Researcher: The target is a GST N-terminal domain-containing protein from leotiomyceta.

Target sequence: MAMTARLVLNYKGIPYKTEWIEYPDLKPTFSKFGIPAHTSGPYEYTSPTIRLPSGEYVMESRVIADKLEQLHPSPSLHLDSPYLARMEQLLPKIQNAVRPIFMPRVPKTFLNPVSRDYFVATREKAIGMSLDEYASKNTEQAWEDVRPLVKELAGVYAENPQGPFLMGNDVSYADFMVVGFLRMFDRLGAVDQLFAMDGGEKLKEVYGACAKWLERDTY

Starting minibinder: ITLIQMVDEFSDIVREADEAARAGELTVRALDRFEERLRRRARRRGYSEEEANEIPIYFLAYLLLNAFN

Here is the predicted structure of the unmutated complex.
Amino acid sequence: MAMTARLVLNYKGIPYKTEWIEYPDLKPTFSKFGIPAHTSGPYEYTSPTIRLPSGEYVMESRVIADKLEQLHPSPSLHLDSPYLARMEQLLPKIQNAVRPIFMPRVPKTFLNPVSRDYFVATREKAIGMSLDEYASKNTEQAWEDVRPLVKELAGVYAENPQGPFLMGNDVSYADFMVVGFLRMFDRLGAVDQLFAMDGGEKLKEVYGACAKWLERDTY
Amino acid sequence: ITLIQMVDEFSDIVREADEAARAGELTVRALDRFEERLRRRARRRGYSEEEANEIPIYFLAYLLLNAFN
């Protein structure tokens, strides 16, 4: 799911439909991930809602966001914030640490049957085991590995304690990256475990502060 | 103009941009070219100047939604 993108569009008041995009070569929702390679190249499918950062994919979404900000400058995404660069370094570490938690849950939660089969087959091939085995072997360690990263993220938020956002009182694209991740985890039924960690109250605070942009679906 | 209408009427340009994104070739310069192509086609099709300037916004919204998929 494109949760960060939805937050951006809701924040700027740009209308969209959340369920599908109609193209001859694409299917609604997750079509990019759900059709076995109708191109002949392998895809890197790390998350349907939050991509594993290869530098290329992070740079692509940032380039698009920059152009959108240029054409629709208000309200501002604050793309020049130093906190954006910091989240581009930290958030991928968090995403990587929690992969054993979310990857097994994605097929049931987010994907239609065709996309589900493709997702499962490609991921099991890449990791060399079933998703159930991957989860059973790695979930406990994943929760322990993410704990210090949640604390680190909360420490970044604490630099501007005057408000709930990284910049304090001003929401930014960097906050939408964090909140988009939290929304994905909420949809997977796992976000309360993050909120319960040392520093997790800060994540709960920013998540709540963005609620109006999480709930709006503009047509 | 809506996102759906943009997708329907400009589908070839949108498809090219989506393919460029998947190939890691969606540079600032590439986006500038796609946006100008969209504006030119809109003007030729009789869209108002205001509409022609909106179409690139919906195009970028589509790309952003798909960059996180």

Modeller: Every structure and binding outcome here is predicted by computation, and none has been measured.

Researcher: The first step changes the binder by E35K and L63H. What happens?

Modeller: It is predicted to bind far worse, so the start remains the working design. E35, in binder helix 2, forms a salt bridge with target K67, and L63, in helix 3, rests against target I64. The variant has no reliable placement. Lysine probably repels K67, and polar histidine may cover I64 poorly, but the effects cannot be separated.

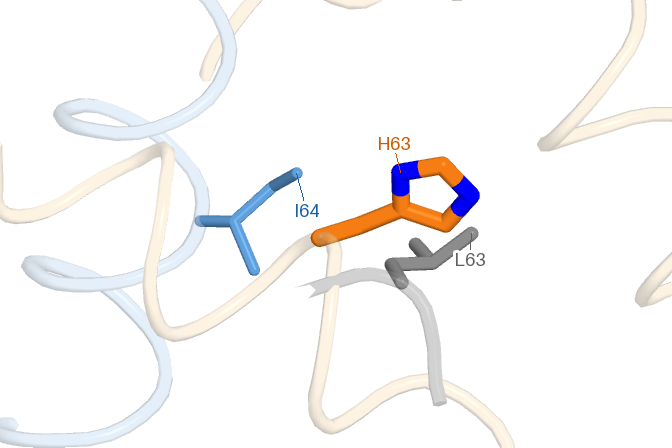
L63H by target I64, with the variant overlaid on the earlier pose, the old side chain gray, the new one orange and the target's residues blue. Dashes in these pictures mark polar contacts in a single prediction; the text goes by what most predictions agree on, which may be fewer bonds.

Researcher: What about L60M and N66Y, both in helix 3?

Modeller: Predicted binding is far worse. L60 lies against target K67, L68 and L71, and N66 against target K32. No dependable pose emerges for the variant. Flexible methionine might settle less well than leucine, or tyrosine might be too bulky at position 66.

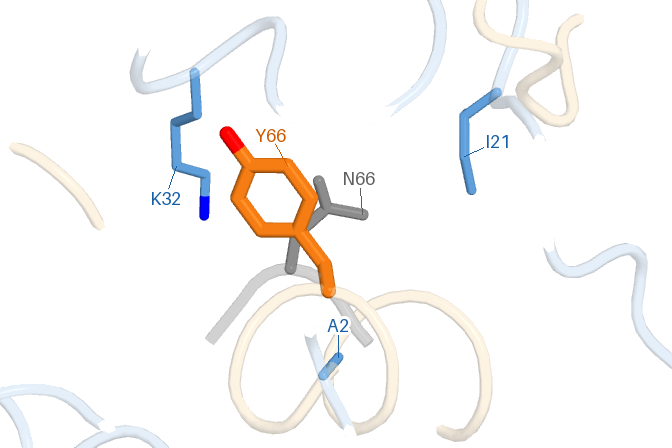
N66Y overlaid on the earlier pose, with target A2, I21 and K32.

Researcher: And G24R with A61V?

Modeller: That pair is also predicted to bind far worse. G24, in a binder loop, only grazes target E60, while A61 in helix 3 meets target L9. The new contacts are uncertain. Branched valine may crowd a spot suited to alanine, or the loop may need glycine's flexibility.

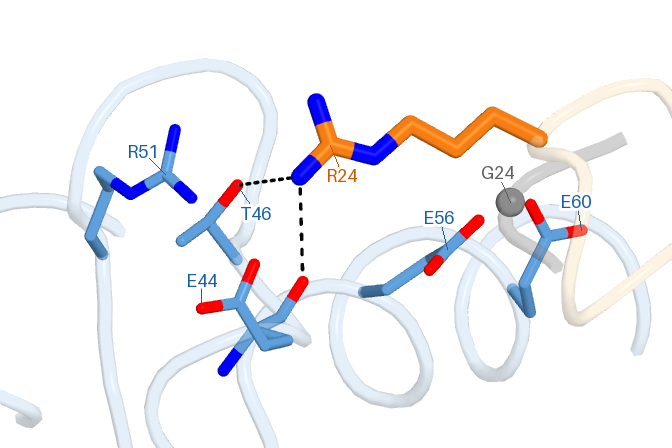
G24R with target E44, T46, R51, E56 and E60.

Researcher: How do V28S and F68Q fare?

Modeller: This variant is predicted to bind far better and becomes the working design. In helix 2, V28 brushes target V63 and K67, and serine brushes only V63. In the binder's tail, F68 lies against target A2, T4, A5 and S61. Glutamine keeps the S61 contact and hydrogen bonds to the target's A5 backbone and Y173. Its amide plausibly satisfies polar groups that a phenyl ring cannot, though V28S may contribute. Target L71 also gains contact with binder E35 and loses it with binder I57.

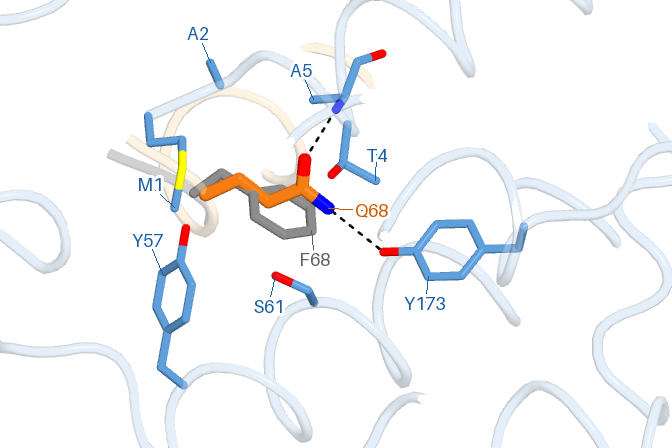
F68Q with target residues including A2, T4, A5, S61 and Y173.

Researcher: On that design, what do L3M and V7P do in helix 1?

Modeller: The result is predicted to bind far worse. The pose shifts, position 3 trades target Y16 for W20, and binder I57 regains target L71. Neither valine nor proline at position 7 holds a steady contact, so the contacts explain little. Proline lacks a backbone amide hydrogen and may disrupt the helix.

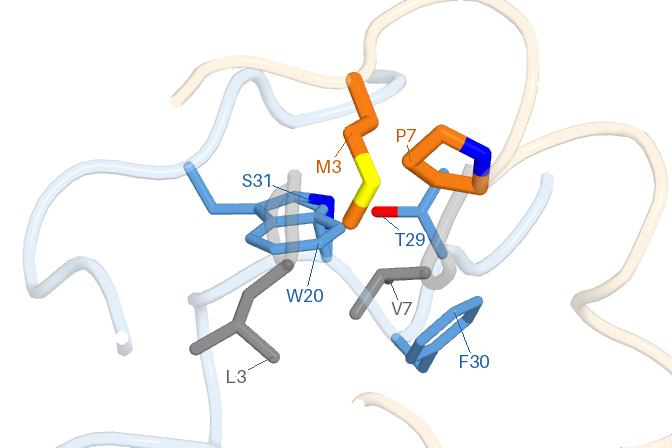
L3M and V7P, with the old binder overlaid on the new pose, and target W20, T29, F30 and S31.

Researcher: Suppose the changes are Y58F and L60I.

Modeller: Binding is predicted to be far worse. In helix 3, Y58 touches target P15, and L60 nestles among target I64, K67, L68 and L71. The variant cannot be placed with confidence. Isoleucine branches close to the backbone and may fit that surface badly, or the lost tyrosine hydroxyl may matter.

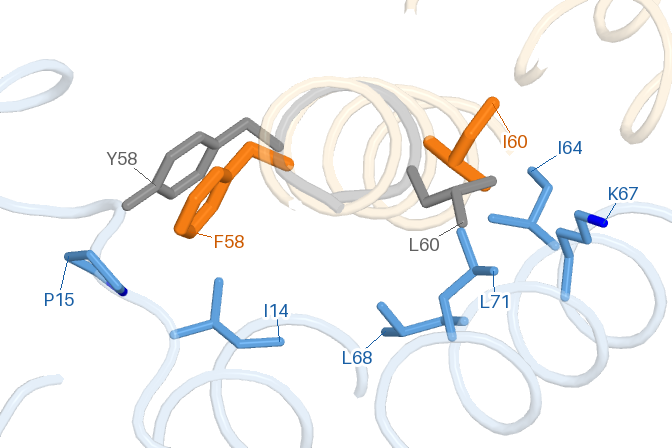
Y58F and L60I overlaid on the earlier pose, with target I14, P15, I64, K67, L68 and L71.

Researcher: What comes of V7I with L63R?

Modeller: It is predicted to bind far worse. V7 has no lasting target contact in the working design, whereas L63 covers target I64. With no trustworthy new pose, I can only infer that charged arginine is a poor partner for that hydrophobic side chain. V7I could also play a part.

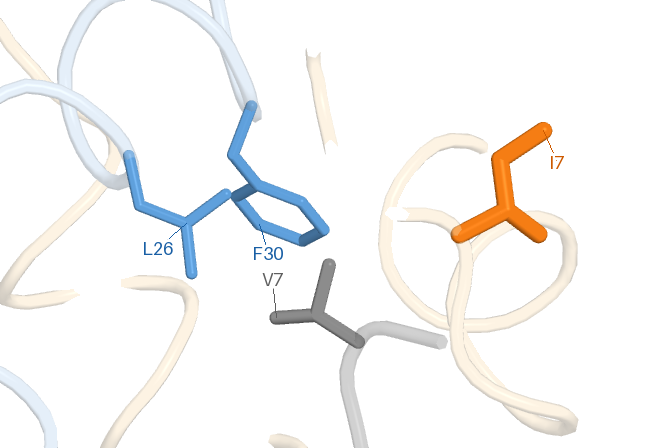
V7I overlaid on the earlier pose, with target L26 and F30.

Researcher: And I4E with A23S, both in helix 1?

Modeller: This one is predicted to bind better, and both changes join the working design. I4 has no steady contact going into this step. In a shifted pose, glutamate hydrogen bonds to the backbone of target K17 and lies against K17 and W20. Position 23 has no steady contact before or after. A hydrogen bond unavailable to isoleucine's side chain is a plausible reason, though I4E is not tested alone.

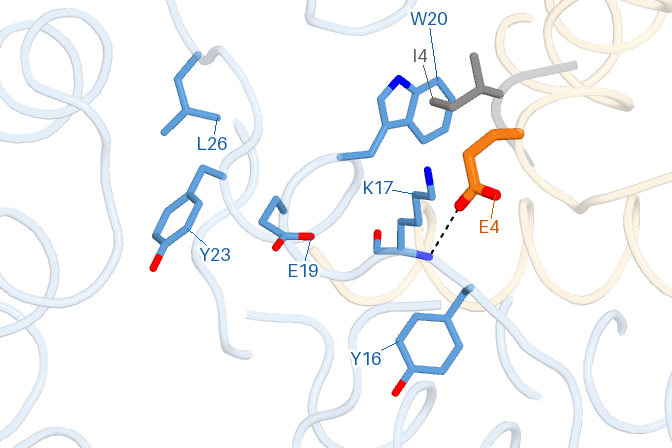
I4E with target residues including Y16, K17, E19 and W20.

Researcher: How about Y62E and L63A?

Modeller: They are predicted to make binding far worse. These helix 3 neighbours contact target F33 and I64, respectively, and the variant's pose is unresolved. Glutamate puts a charge in place of an aromatic ring and alanine shortens the reach toward I64, so both may give up hydrophobic contact.

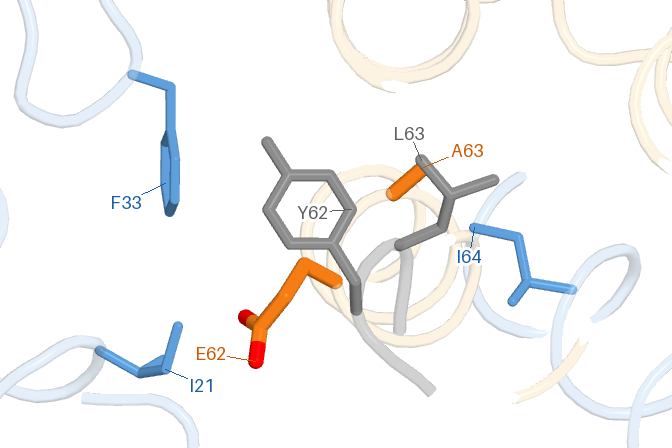
Y62E and L63A overlaid on the earlier pose, with target I21, F33 and I64.

Researcher: What does the step with L64R and Q68M give?

Modeller: A design predicted to bind far worse. L64, in helix 3, sits among target A5, V8, S61 and I64, while Q68 hydrogen bonds to the target's A5 backbone and Y173. There is no reliable new pose, but arginine would probably bury a charge, and methionine cannot replace the amide's hydrogen bonds.

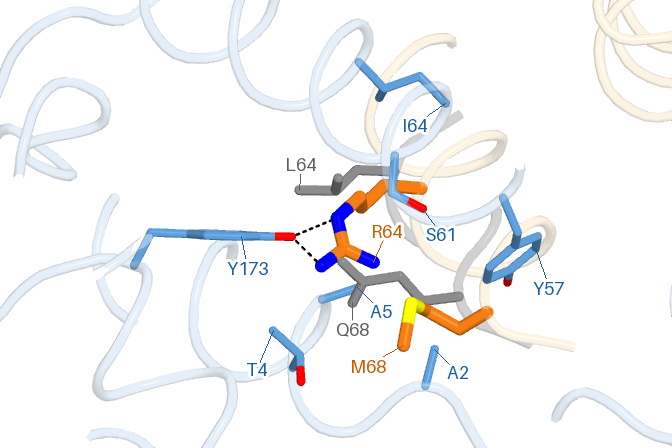
L64R and Q68M with target residues including A5, S61, I64 and Y173.

Researcher: And D32P with A61M?

Modeller: Again, predicted binding is far worse. D32 in helix 2 forms a salt bridge with target K67, and A61 touches target L9. Where the variant sits is unclear. Proline removes the charge and may distort the helix, while methionine, like valine earlier, may be too large for position 61.

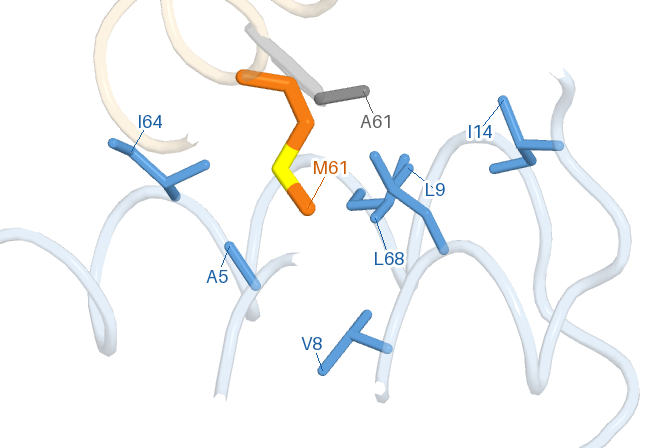
A61M with target A5, V8, L9, I14, I64 and L68.

Researcher: What happens with L63F and N69S?

Modeller: The pair is predicted to bind worse. Phenylalanine only skims target I64, which leucine covers. At the binder's end, N69 hydrogen bonds to the backbones of target A2 and I21 and touches P24, whereas serine just brushes target M1. The pose shifts, separating binder L26 from target I64 and binder Q68 from target A2. Either change could be responsible.

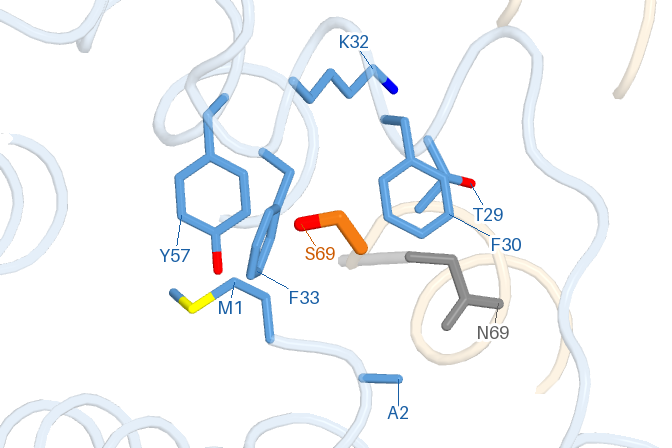
N69S with target residues including M1, A2, K32 and F33.

Researcher: How do V7S and L64F compare with the working design?

Modeller: That variant is predicted to bind far worse. V7 by now rests on target W20, a contact serine loses. F64 keeps leucine's partners and adds target A65, L68 and Y173. However, binder Q68 swaps its hydrogen bond from target Y173 to S61, and binder E4 no longer lies against target K17. The larger ring may disturb its neighbours even as it touches more of the target, though V7S could also account for the loss.

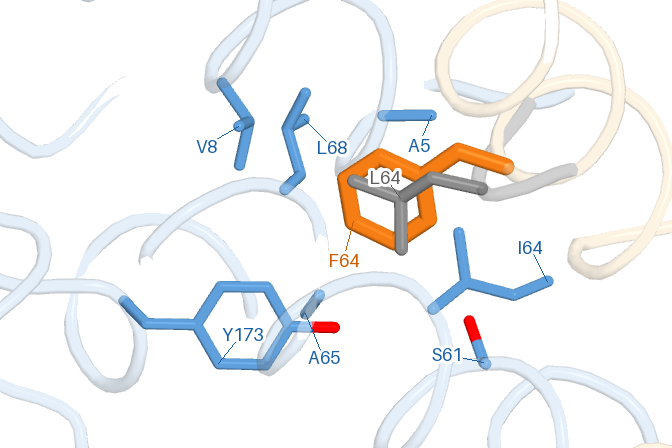
L64F with target A5, V8, S61, I64, A65, L68 and Y173.

Researcher: What about G24K with L64Q?

Modeller: Far worse binding is predicted. Where G24 grazes target E60, lysine forms a salt bridge with target E56. Q64 loses leucine's contact with target V8 but hydrogen bonds to target Y173 and the backbones of S61 and A65. Binder Q68 gains a bond to target S61 and loses the one to the A5 backbone. The new polar contacts may not repay the cost of burying an amide or replacing the loop glycine.

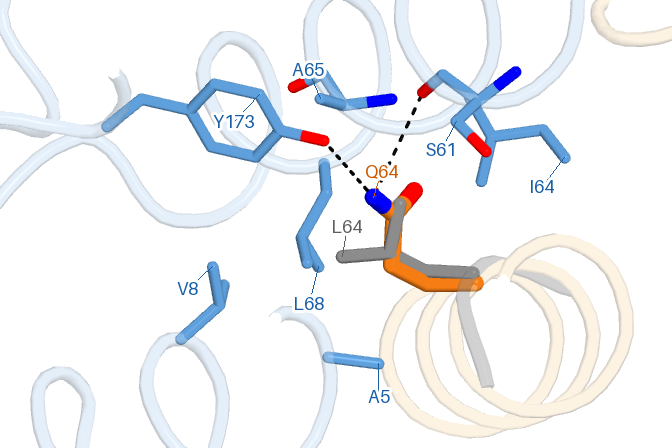
L64Q with target A5, V8, S61, I64, A65, L68 and Y173.

Researcher: And R22E with L60Y?

Modeller: This design is predicted to bind better, so both changes are kept. R22 in helix 1 only brushes target I35 and Y57, while glutamate settles against target P28. Y60 keeps leucine's partners, target K67, L68 and L71, and binder Q68 gains a backbone-to-backbone hydrogen bond with target A2. Tyrosine's flat ring may cover that patch better than leucine, methionine or isoleucine, but R22E may share the credit.

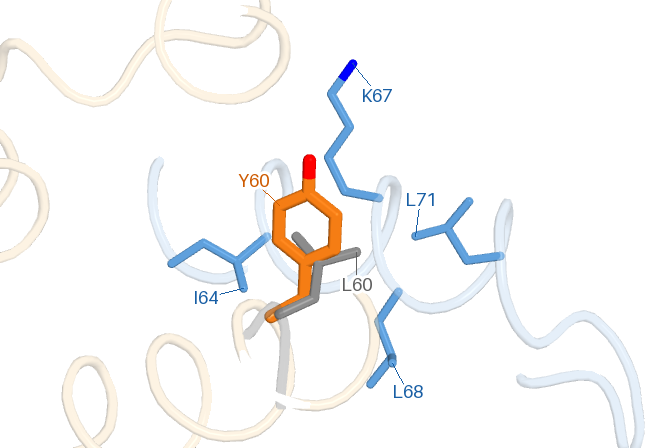
L60Y with target I64, K67, L68 and L71.

Researcher: Which design comes out best overall?

Modeller: The one carrying I4E, R22E, A23S, V28S, L60Y and F68Q. It is predicted to bind far better than the start, with a confidently modelled interface.

Final sequence: ITLEQMVDEFSDIVREADEAAESGELTSRALDRFEERLRRRARRRGYSEEEANEIPIYFYAYLLLNAQN

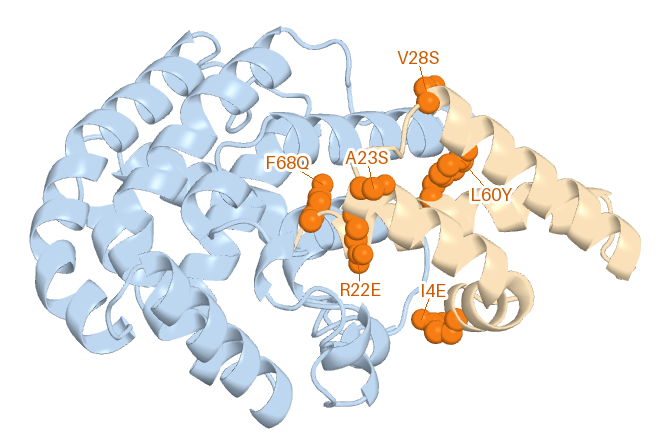
The whole final complex, with the target pale blue, the binder pale orange and side chains that differ from the start as orange spheres.

Researcher: So what does this target want from a binder?

Modeller: The predictions favor a largely hydrophobic face on binder helix 3. That means tyrosine at 60 against target K67, L68 and L71, a small alanine at 61 against target L9, and leucines at 63 to 65 covering target A5, V8, L9 and I64 between them. Binder L26 and L31 also meet target I64, while binder L3, V7 and Y62 gather around target W20.

Around that core, they favor well-placed polar groups: glutamine at 68 for the target's A5 backbone and Y173, glutamate at 4 for the target's K17 backbone, and serine at 28 and aspartate at 32 for target K67.

They disfavor variants that replace binder L63 or L64, enlarge A61, put proline in helix 1 or 2, or place a positive charge at 24 or 35. Because the changes come in pairs, each single-position preference remains an inference.